# Nanobody variants against an arrestin-like domain

The target is the arrestin-like N-terminal domain-containing protein of Sorangium cellulosum.

Target sequence: MAGRARRRGDRARRGRAVSARATIDLAGDRASYEAGEELAGVVRLTTLPGRPVPRVELAVLWLTEGRGSTDTGVVHAEVLTEGQQEAPAEGFSFRARLPLLPRSYRGDLIEIRWLVRVRCSAGLMKDDLIYDQPIIVR

Starting nanobody, numbered sequentially along the chain: DVQLVESGGGVVQPGGSLRLSCVASGYTIRNSDMGWYRQAPGKEREKVAHINVFSVAEYADSAKGRFTISRDESKNTVYLQMNSLRPEDTAAYYCRAFDWVGRDYYWGQGTLVTVSS

In silico complex, binder last:
């Protein structure tokens, strides 16, 4: 497990009651995109019985890992819902245009990773619930 | 070590103005959503204003038209301009950050605003 990326929503919440669970379904079940292309998908939520859908936000971001300084960028962010009584059956659609730079990269010294990240509010004094979907930007 | 430090609170008469500042240290706010929250004695903490990484602002109904949130990344600071203050605005005001990249959130220590005759 050391050094591997975890699917945070799945592992961090095992054995606990959570107010919401989210999945990120990319259109066409794609994991790889060209720079400048439009990324699209659907966020699907499940809440505990009788609990409303919380505030849910989405970002598309990249980050560097490795030796030297970390660099980062959020290229898209939106509020999918401020909260509502029930999750829509079709989920929450999103679209984001990918920039021309940076591209995904894995070298010996540094890696550039791209993520679609969903954040579900858990309460003001609680950590938000985070769900990630990796993508590759060529 | 990440810190958010609020300032600019004080005592002001109804109808007055205050400008709150929240200076971040130990990280850059460039990839954070920022917000102002308040808590009056005996009440739950509530959102007042929120600004995302692209400077799109949202306001609670109680703040619309009177308060303005803004960010200045060059100073690593978020502001709340509060105009037309009312006694019901009396509260401790807290800055909150959510860092999209680090997945962390942070709270400031609060700054006290008192609106009274």
């Amino acid at each position: 497990m050391a050094g591997r990326a975890r699917r945070r929503g799945d592992r961090a919440r095992r054995g606990r009651a959570v107010s919401a669970r989210a999945t990120i379904d990319l259109a066409g079940d794609r994991a790889s995109y060209e720079a400048g292309e439009e990324l699209a998908g659907v966020v699907r939520l499940t809440t505990l019985p009788g609990r409303p859908v919380p505030r849910v936000e989405l970002a598309v971001l990249w980050l560097t890992e490795g030796r030297g300084s970390t660099d980062t960028g959020v290229v898209h962010a939106e509020v999918l819902t401020e909260g509502q009584q029930e999750a829509p059956a079709e989920g929450f659609s999103f679209r984001a245009r990918l920039p021309l730079l940076p591209r995904s990269y894995r070298g010996d010294l540094i890696e550039i990773r791209w993520l679609v990240r969903v954040r579900c509010s858990a309460g003001l004094m609680k950590d938000d619930l985070i769900y990630d979907q990796p993508i590759i930007v060529r | 070590d990440v810190q958010l430090v609020e300032s600019g609170g004080g005592v002001v008469q109804p109808g007055g103005s205050l400008r709150l500042s929240c200076v971040a240290s130990g990280y850059t706010i460039r990839n954070s959503d920022m917000g102002w929250y308040r808590q009056a004695p005996g009440k739950e903490r509530e959102k007042v204003a929120h600004i995302n990484v692209f400077s799109v602002a949202e306001y609670a109904d109680s703040a619309k038209g009177r308060f303005t949130i803004s960010r200045d990344e060059s100073k690593n600071t978020v502001y709340l301009q509060m105009n037309s203050l009312r006694p019901e605005d009396t509260a401790a005001y807290y800055c909150r950050a959510f860092d999209w990249v680090g997945r962390d959130y942070y709270w400031g220590q609060g700054t006290l605003v008192t609106v009274s005759s």

All structures here are predictions, and each outcome comes from comparing modelled interfaces rather than from measurement.

## Aromatic and polar contacts across the CDRs

The first variant carries F54Y in CDR2, and computed binding goes down. The binder's F54 lies against target strand residues V75, H76 and A77. Tyrosine adds only a hydroxyl, yet the complex can no longer be placed reliably, so the cause is unclear.

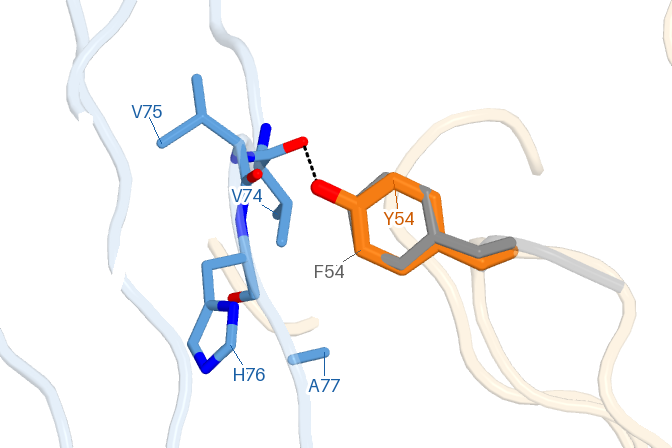
F54Y beside target V74 to A77, with the old side chain gray, the new one orange and target residues blue. Each close-up shows one of several predicted models, with close polar atoms joined by dashes; the text follows the consensus of the predictions, so the two can differ.

With E58H in CDR2 and W100D in CDR3, the modelled interface deteriorates. The binder's E58 forms a salt bridge with target R55, while W100 covers target E57, L58, A59, V74, R117 and R119. The pair gives up both a charge and a broad ring, and the binding mode becomes uncertain. Either replacement could be responsible.

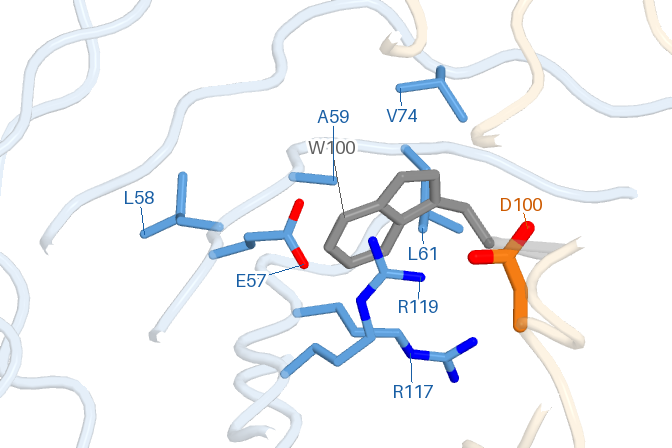
W100D near target E57, A59, R117 and R119, with the variant laid onto the earlier design's pose.

Combining N31H in CDR1 with Y105F in CDR3 is predicted to be damaging. The binder's N31 hydrogen-bonds to target T72 and the V74 backbone, and Y105 to target D127. Histidine changes the hydrogen-bonding geometry and phenylalanine lacks the hydroxyl, but no dependable pose emerges to show which matters.

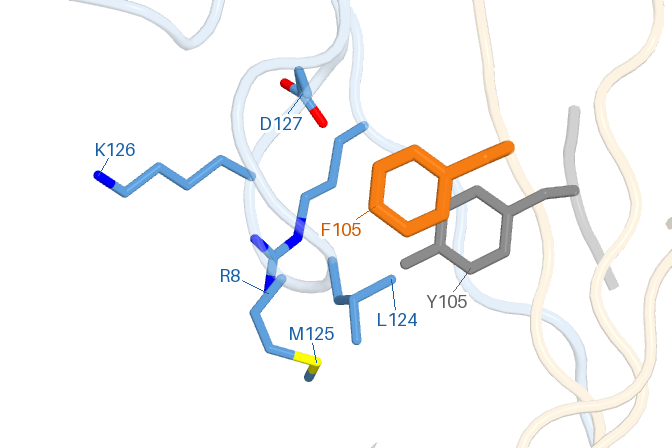
Y105F with target R8 and the loop from L124 to D127.

D33H in CDR1 lowers computed binding. The binder's aspartate sits between opposite charges, forming a salt bridge with target R119 close to the acidic E57. Histidine removes that charge and adds bulk, which may fit poorly here, though the variant's placement is too doubtful to tell.

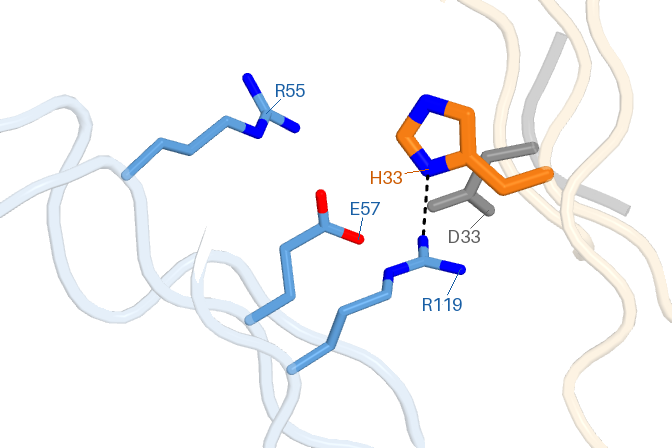
D33H among target R55, E57 and R119.

The modelled interface deteriorates with R103Y in CDR3. The binder's arginine rests against target I130 and R117, despite sharing the latter's charge. Tyrosine would remove that repulsion but yields no trustworthy pose, suggesting that the long, flexible side chain is worth its electrostatic cost.

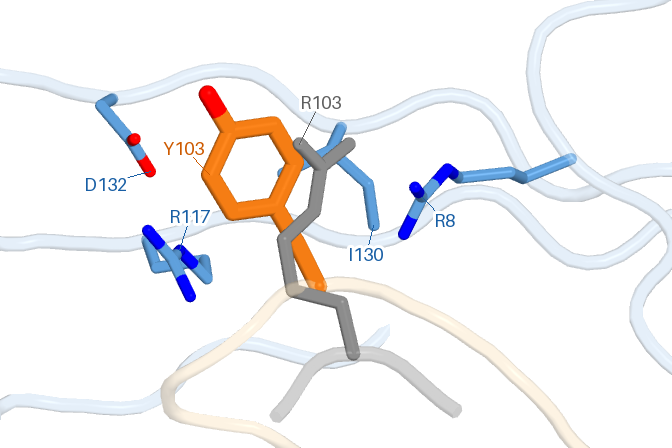
R103Y near target R8, R117, I130 and D132.

V53P in CDR2 sends computed binding sharply up. The valine touches target V74, whereas proline only grazes A77. Elsewhere, binder N31 gains contact with target G73, and binder R96 comes near the like-charged target R119. With so little direct contact, proline may act by holding CDR2 in a suitable shape. This variant becomes the best design so far.

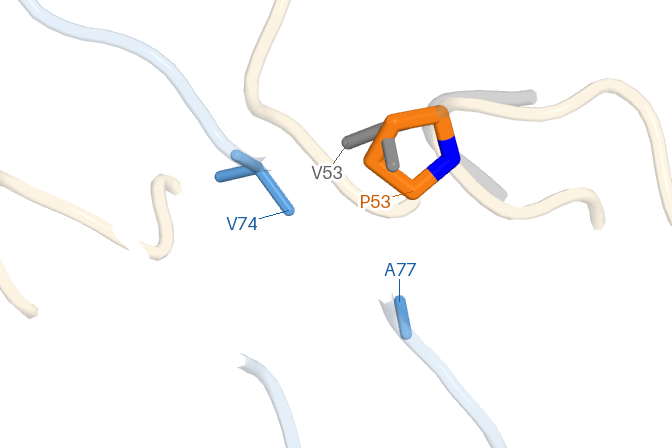
V53P next to target V74 and A77.

## CDR3 and CDR2 on the target's strands

R103H is predicted to be severely damaging. Histidine is shorter than the arginine that reaches target R117 and I130, and the modelled complex loses its definition. As with tyrosine, a ring seems a poor substitute for a flexible chain.

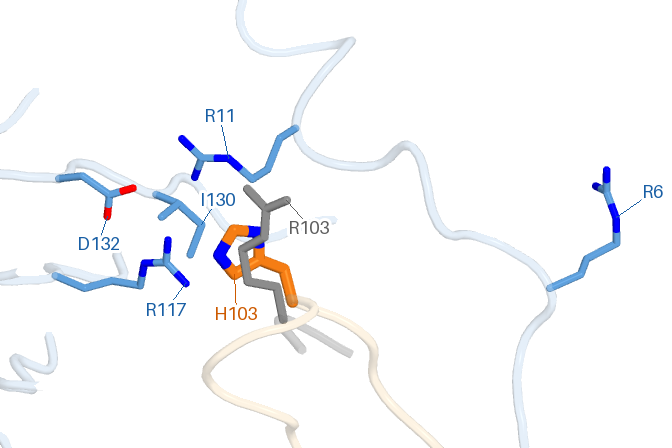
R103H with target R6, R11, R117, I130 and D132.

Computed binding falls steeply with W100Y. The binder's tryptophan spans the target strands carrying A59, V74 and R117, and its backbone hydrogen-bonds to R117. Tyrosine remains aromatic but gives no reliable pose, so the size and shape of the indole probably matter.

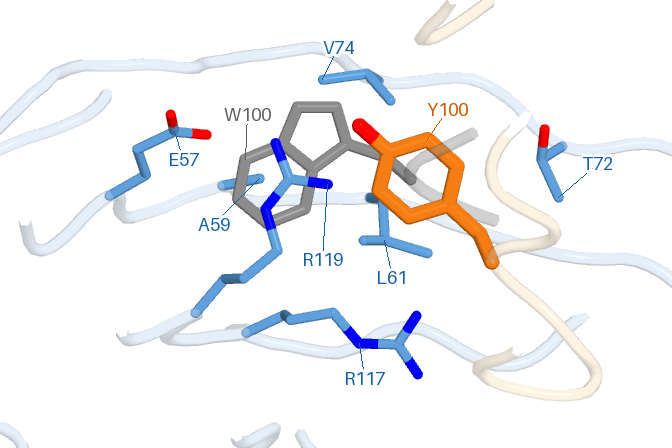
W100Y among target E57, A59, V74, R117 and R119.

Under F54H, the modelled interface deteriorates. Phenylalanine now lies along target V74 to A77. Histidine hydrogen-bonds to the backbone of V74, V75 and H76, but its close packing narrows to V75 and H76, while binder N52 picks up A77. The new polar contacts apparently do not repay the loss of a nonpolar ring.

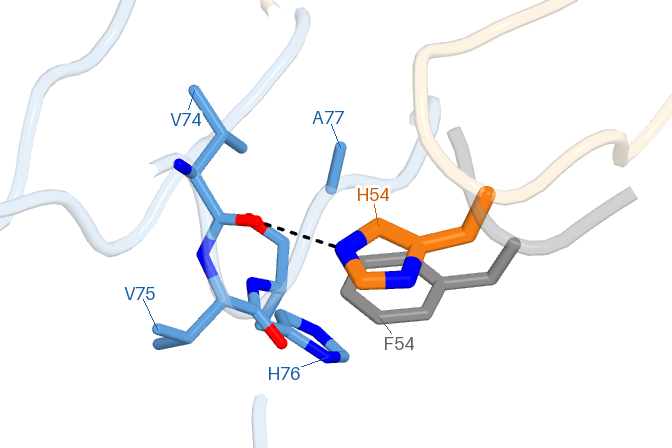
F54H along target V74, V75, H76 and A77.

## CDR2 near target R55 and E82

E58D is predicted to be advantageous. Both acids form a salt bridge with target R55 and sit near the like-charged E82 in a target loop, so the contacts do not explain the gain. The shorter side chain may simply hold its charge in a better position. D58 joins P53 in the best design so far.

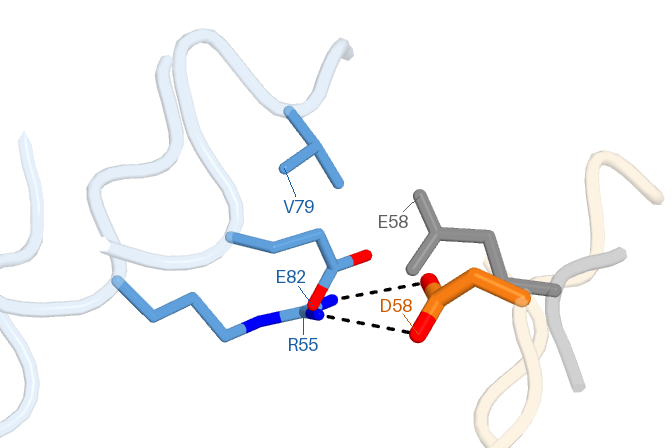
E58D with target R55, V79 and E82.

D58W makes computed binding drop sharply. Tryptophan leans against target E82 and hydrogen-bonds to it, but the salt bridge to R55 disappears. The nanobody shifts, and its framework K47 loses a salt bridge with E82. A compact acid seems to suit this site much better than a bulky neutral ring.

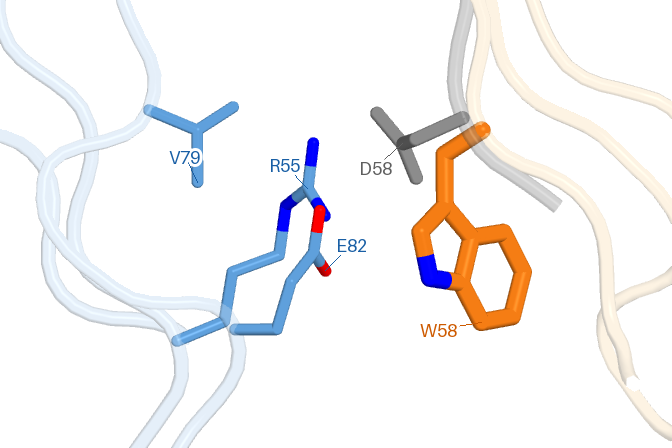
D58W beside target R55, V79 and E82.

## The surface around target R117 and R119

The CDR3 pair F98M and R103V causes a large deterioration in the modelled interface. Both original residues touch target I130. Methionine keeps only the contact with target R119, and valine makes no lasting contact. As the pose moves, binder Y105 loses a hydrogen bond to target D128, and the one to the T72 backbone passes from binder R30 to N31. Uncovering I130 is a plausible cost, although the two replacements cannot be judged separately.

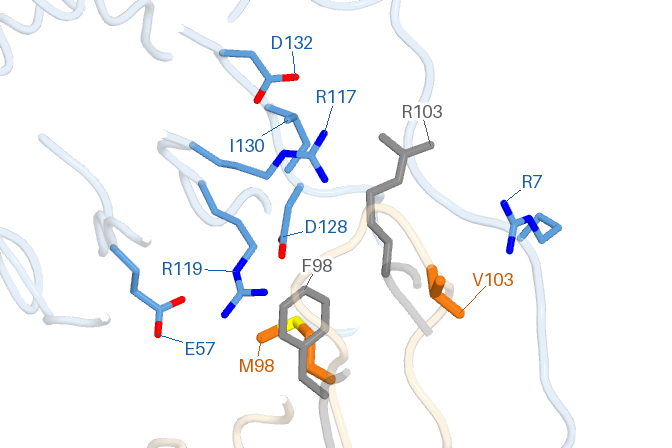
R103V and F98M near target R117, R119, I130 and D132.

Reverting with P53V while adding F98E is predicted to be very damaging. Proline only brushes target V74 and A77, while F98 lies on R119 and I130. Glutamate could pair with the arginine but would cover isoleucine poorly. The pose is unresolved, and since valine at 53 already fares much worse than proline, the share due to F98E is unknown.

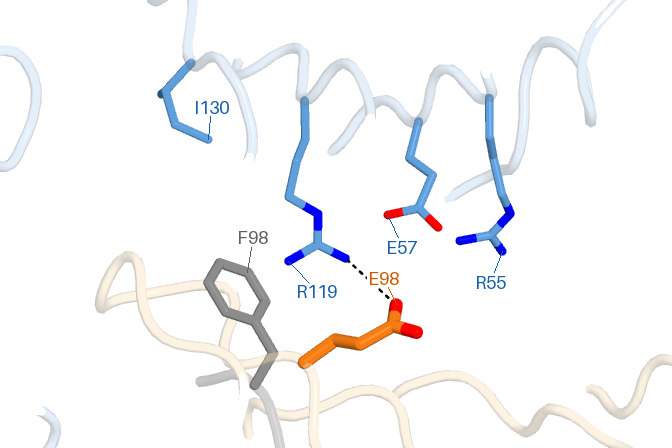
F98E with target R55, E57, R119 and I130.

Computed binding goes far down with D33Y. A large ring replaces the binder's salt-bridge partner for target R119, and no settled arrangement is found. Together with the histidine variant, this suggests limited room beside target E57 and R119.

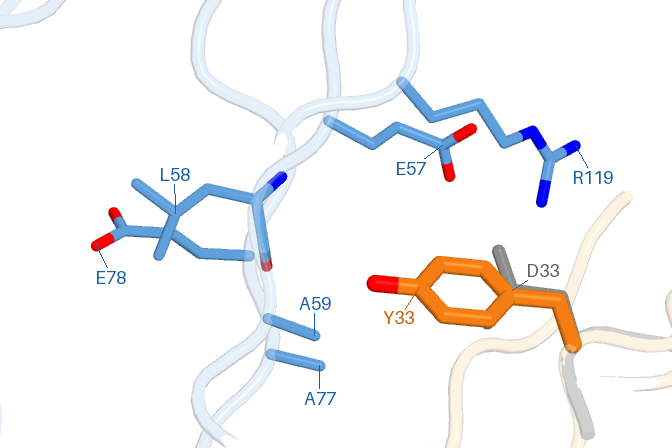
D33Y near target E57, A77 and R119, with the variant laid onto the earlier design's pose.

With W100E, the modelled interface deteriorates greatly. An acid might seem suited to target R117 and R119, but it would also approach E57 and give up the ring's cover of L58 and A59. The variant has no credible placement, consistent with shape mattering more than charge here.

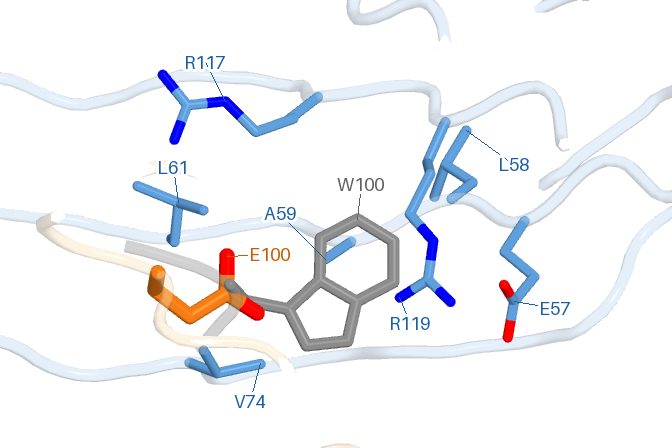
W100E near target E57, A59, R117 and R119, with the variant laid onto the earlier design's pose.

## CDR2 along target V74 to A77

F54Y, now alongside P53 and D58, is predicted to be strongly damaging. Tyrosine hydrogen-bonds to the backbone of target V74 and V75 and still lies against V74 to H76, but it loses A77. In CDR3, binder V101 also loses target L61. As with histidine, a polar ring appears to seat less well on this strand than phenylalanine.

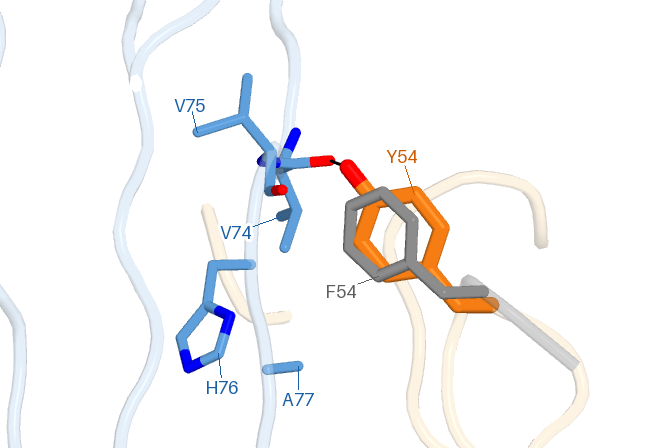
F54Y against target V74, V75, H76 and A77.

## CDR3 and CDR1 near target R119 and T72

R96Y, at the base of CDR3, raises computed binding. The binder's arginine sits near the equally positive target R119, whereas tyrosine hydrogen-bonds to it. Exchanging a repulsion for a polar contact is the likely benefit, and Y96 is carried into the best design so far.

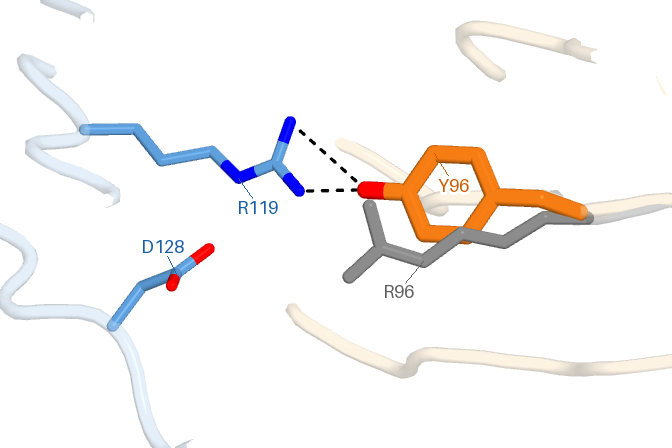
R96Y with target R119 and D128.

The modelled interface improves with R30K and D33S together in CDR1. Lysine preserves the arginine's hydrogen bond to the target T72 backbone. By this stage, binder D33 no longer bridges to target R119 but remains near the acidic E57, which serine only lightly touches. Relief of that repulsion could explain the gain, though neither replacement is tested alone. Both are kept.

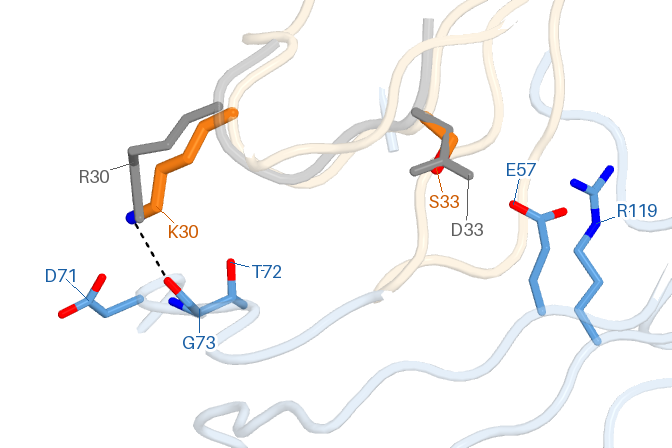
R30K and D33S near target E57, D71, T72 and R119.

## The whole interface

The best design overall carries R30K, D33S, V53P, E58D and R96Y. Its interface is confidently modelled, and its predicted binding is far better than that of the starting nanobody.

Final sequence: DVQLVESGGGVVQPGGSLRLSCVASGYTIKNSSMGWYRQAPGKEREKVAHINPFSVADYADSAKGRFTISRDESKNTVYLQMNSLRPEDTAAYYCYAFDWVGRDYYWGQGTLVTVSS

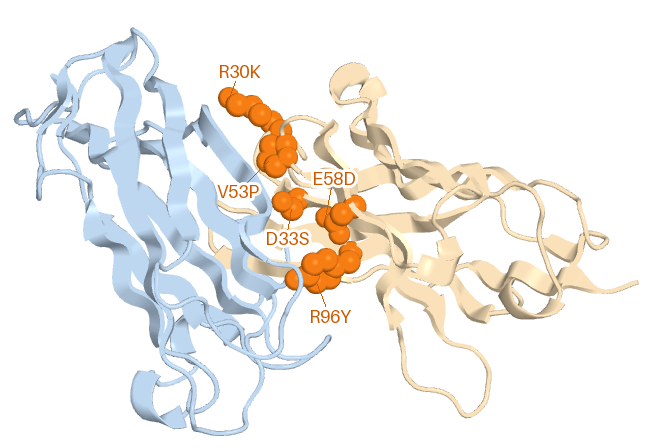
The final complex, with the target pale blue, the binder pale orange and the side chains that differ from the start as orange spheres.

## What the target wants from a binder

The predictions favor large side chains in CDR3 covering the target's strands. Binder W100 spans target E57 to A59, R117 and R119, while F98 and R103 share I130. Position 103 appears to prefer a long, flexible chain even beside a like charge. V101, never varied, adds contact with target L61, L63 and T72.

In CDR2, the models favor proline at 53, a nonpolar phenylalanine at 54 along target V74 to A77, and a short acid at 58 facing target R55. Near target R119 and E57 they favor neutral, polar side chains: tyrosine at 96 and, with less certainty, a small serine at 33. Binder K30 and N31 supply hydrogen bonds around target T72.

The replacements to avoid, by these predictions, are smaller residues at 100, polar rings at 54, and rings at 33, 58 or 103. Added hydrogen bonds do not raise computed binding in the variants that give up existing packing or a salt bridge to make them.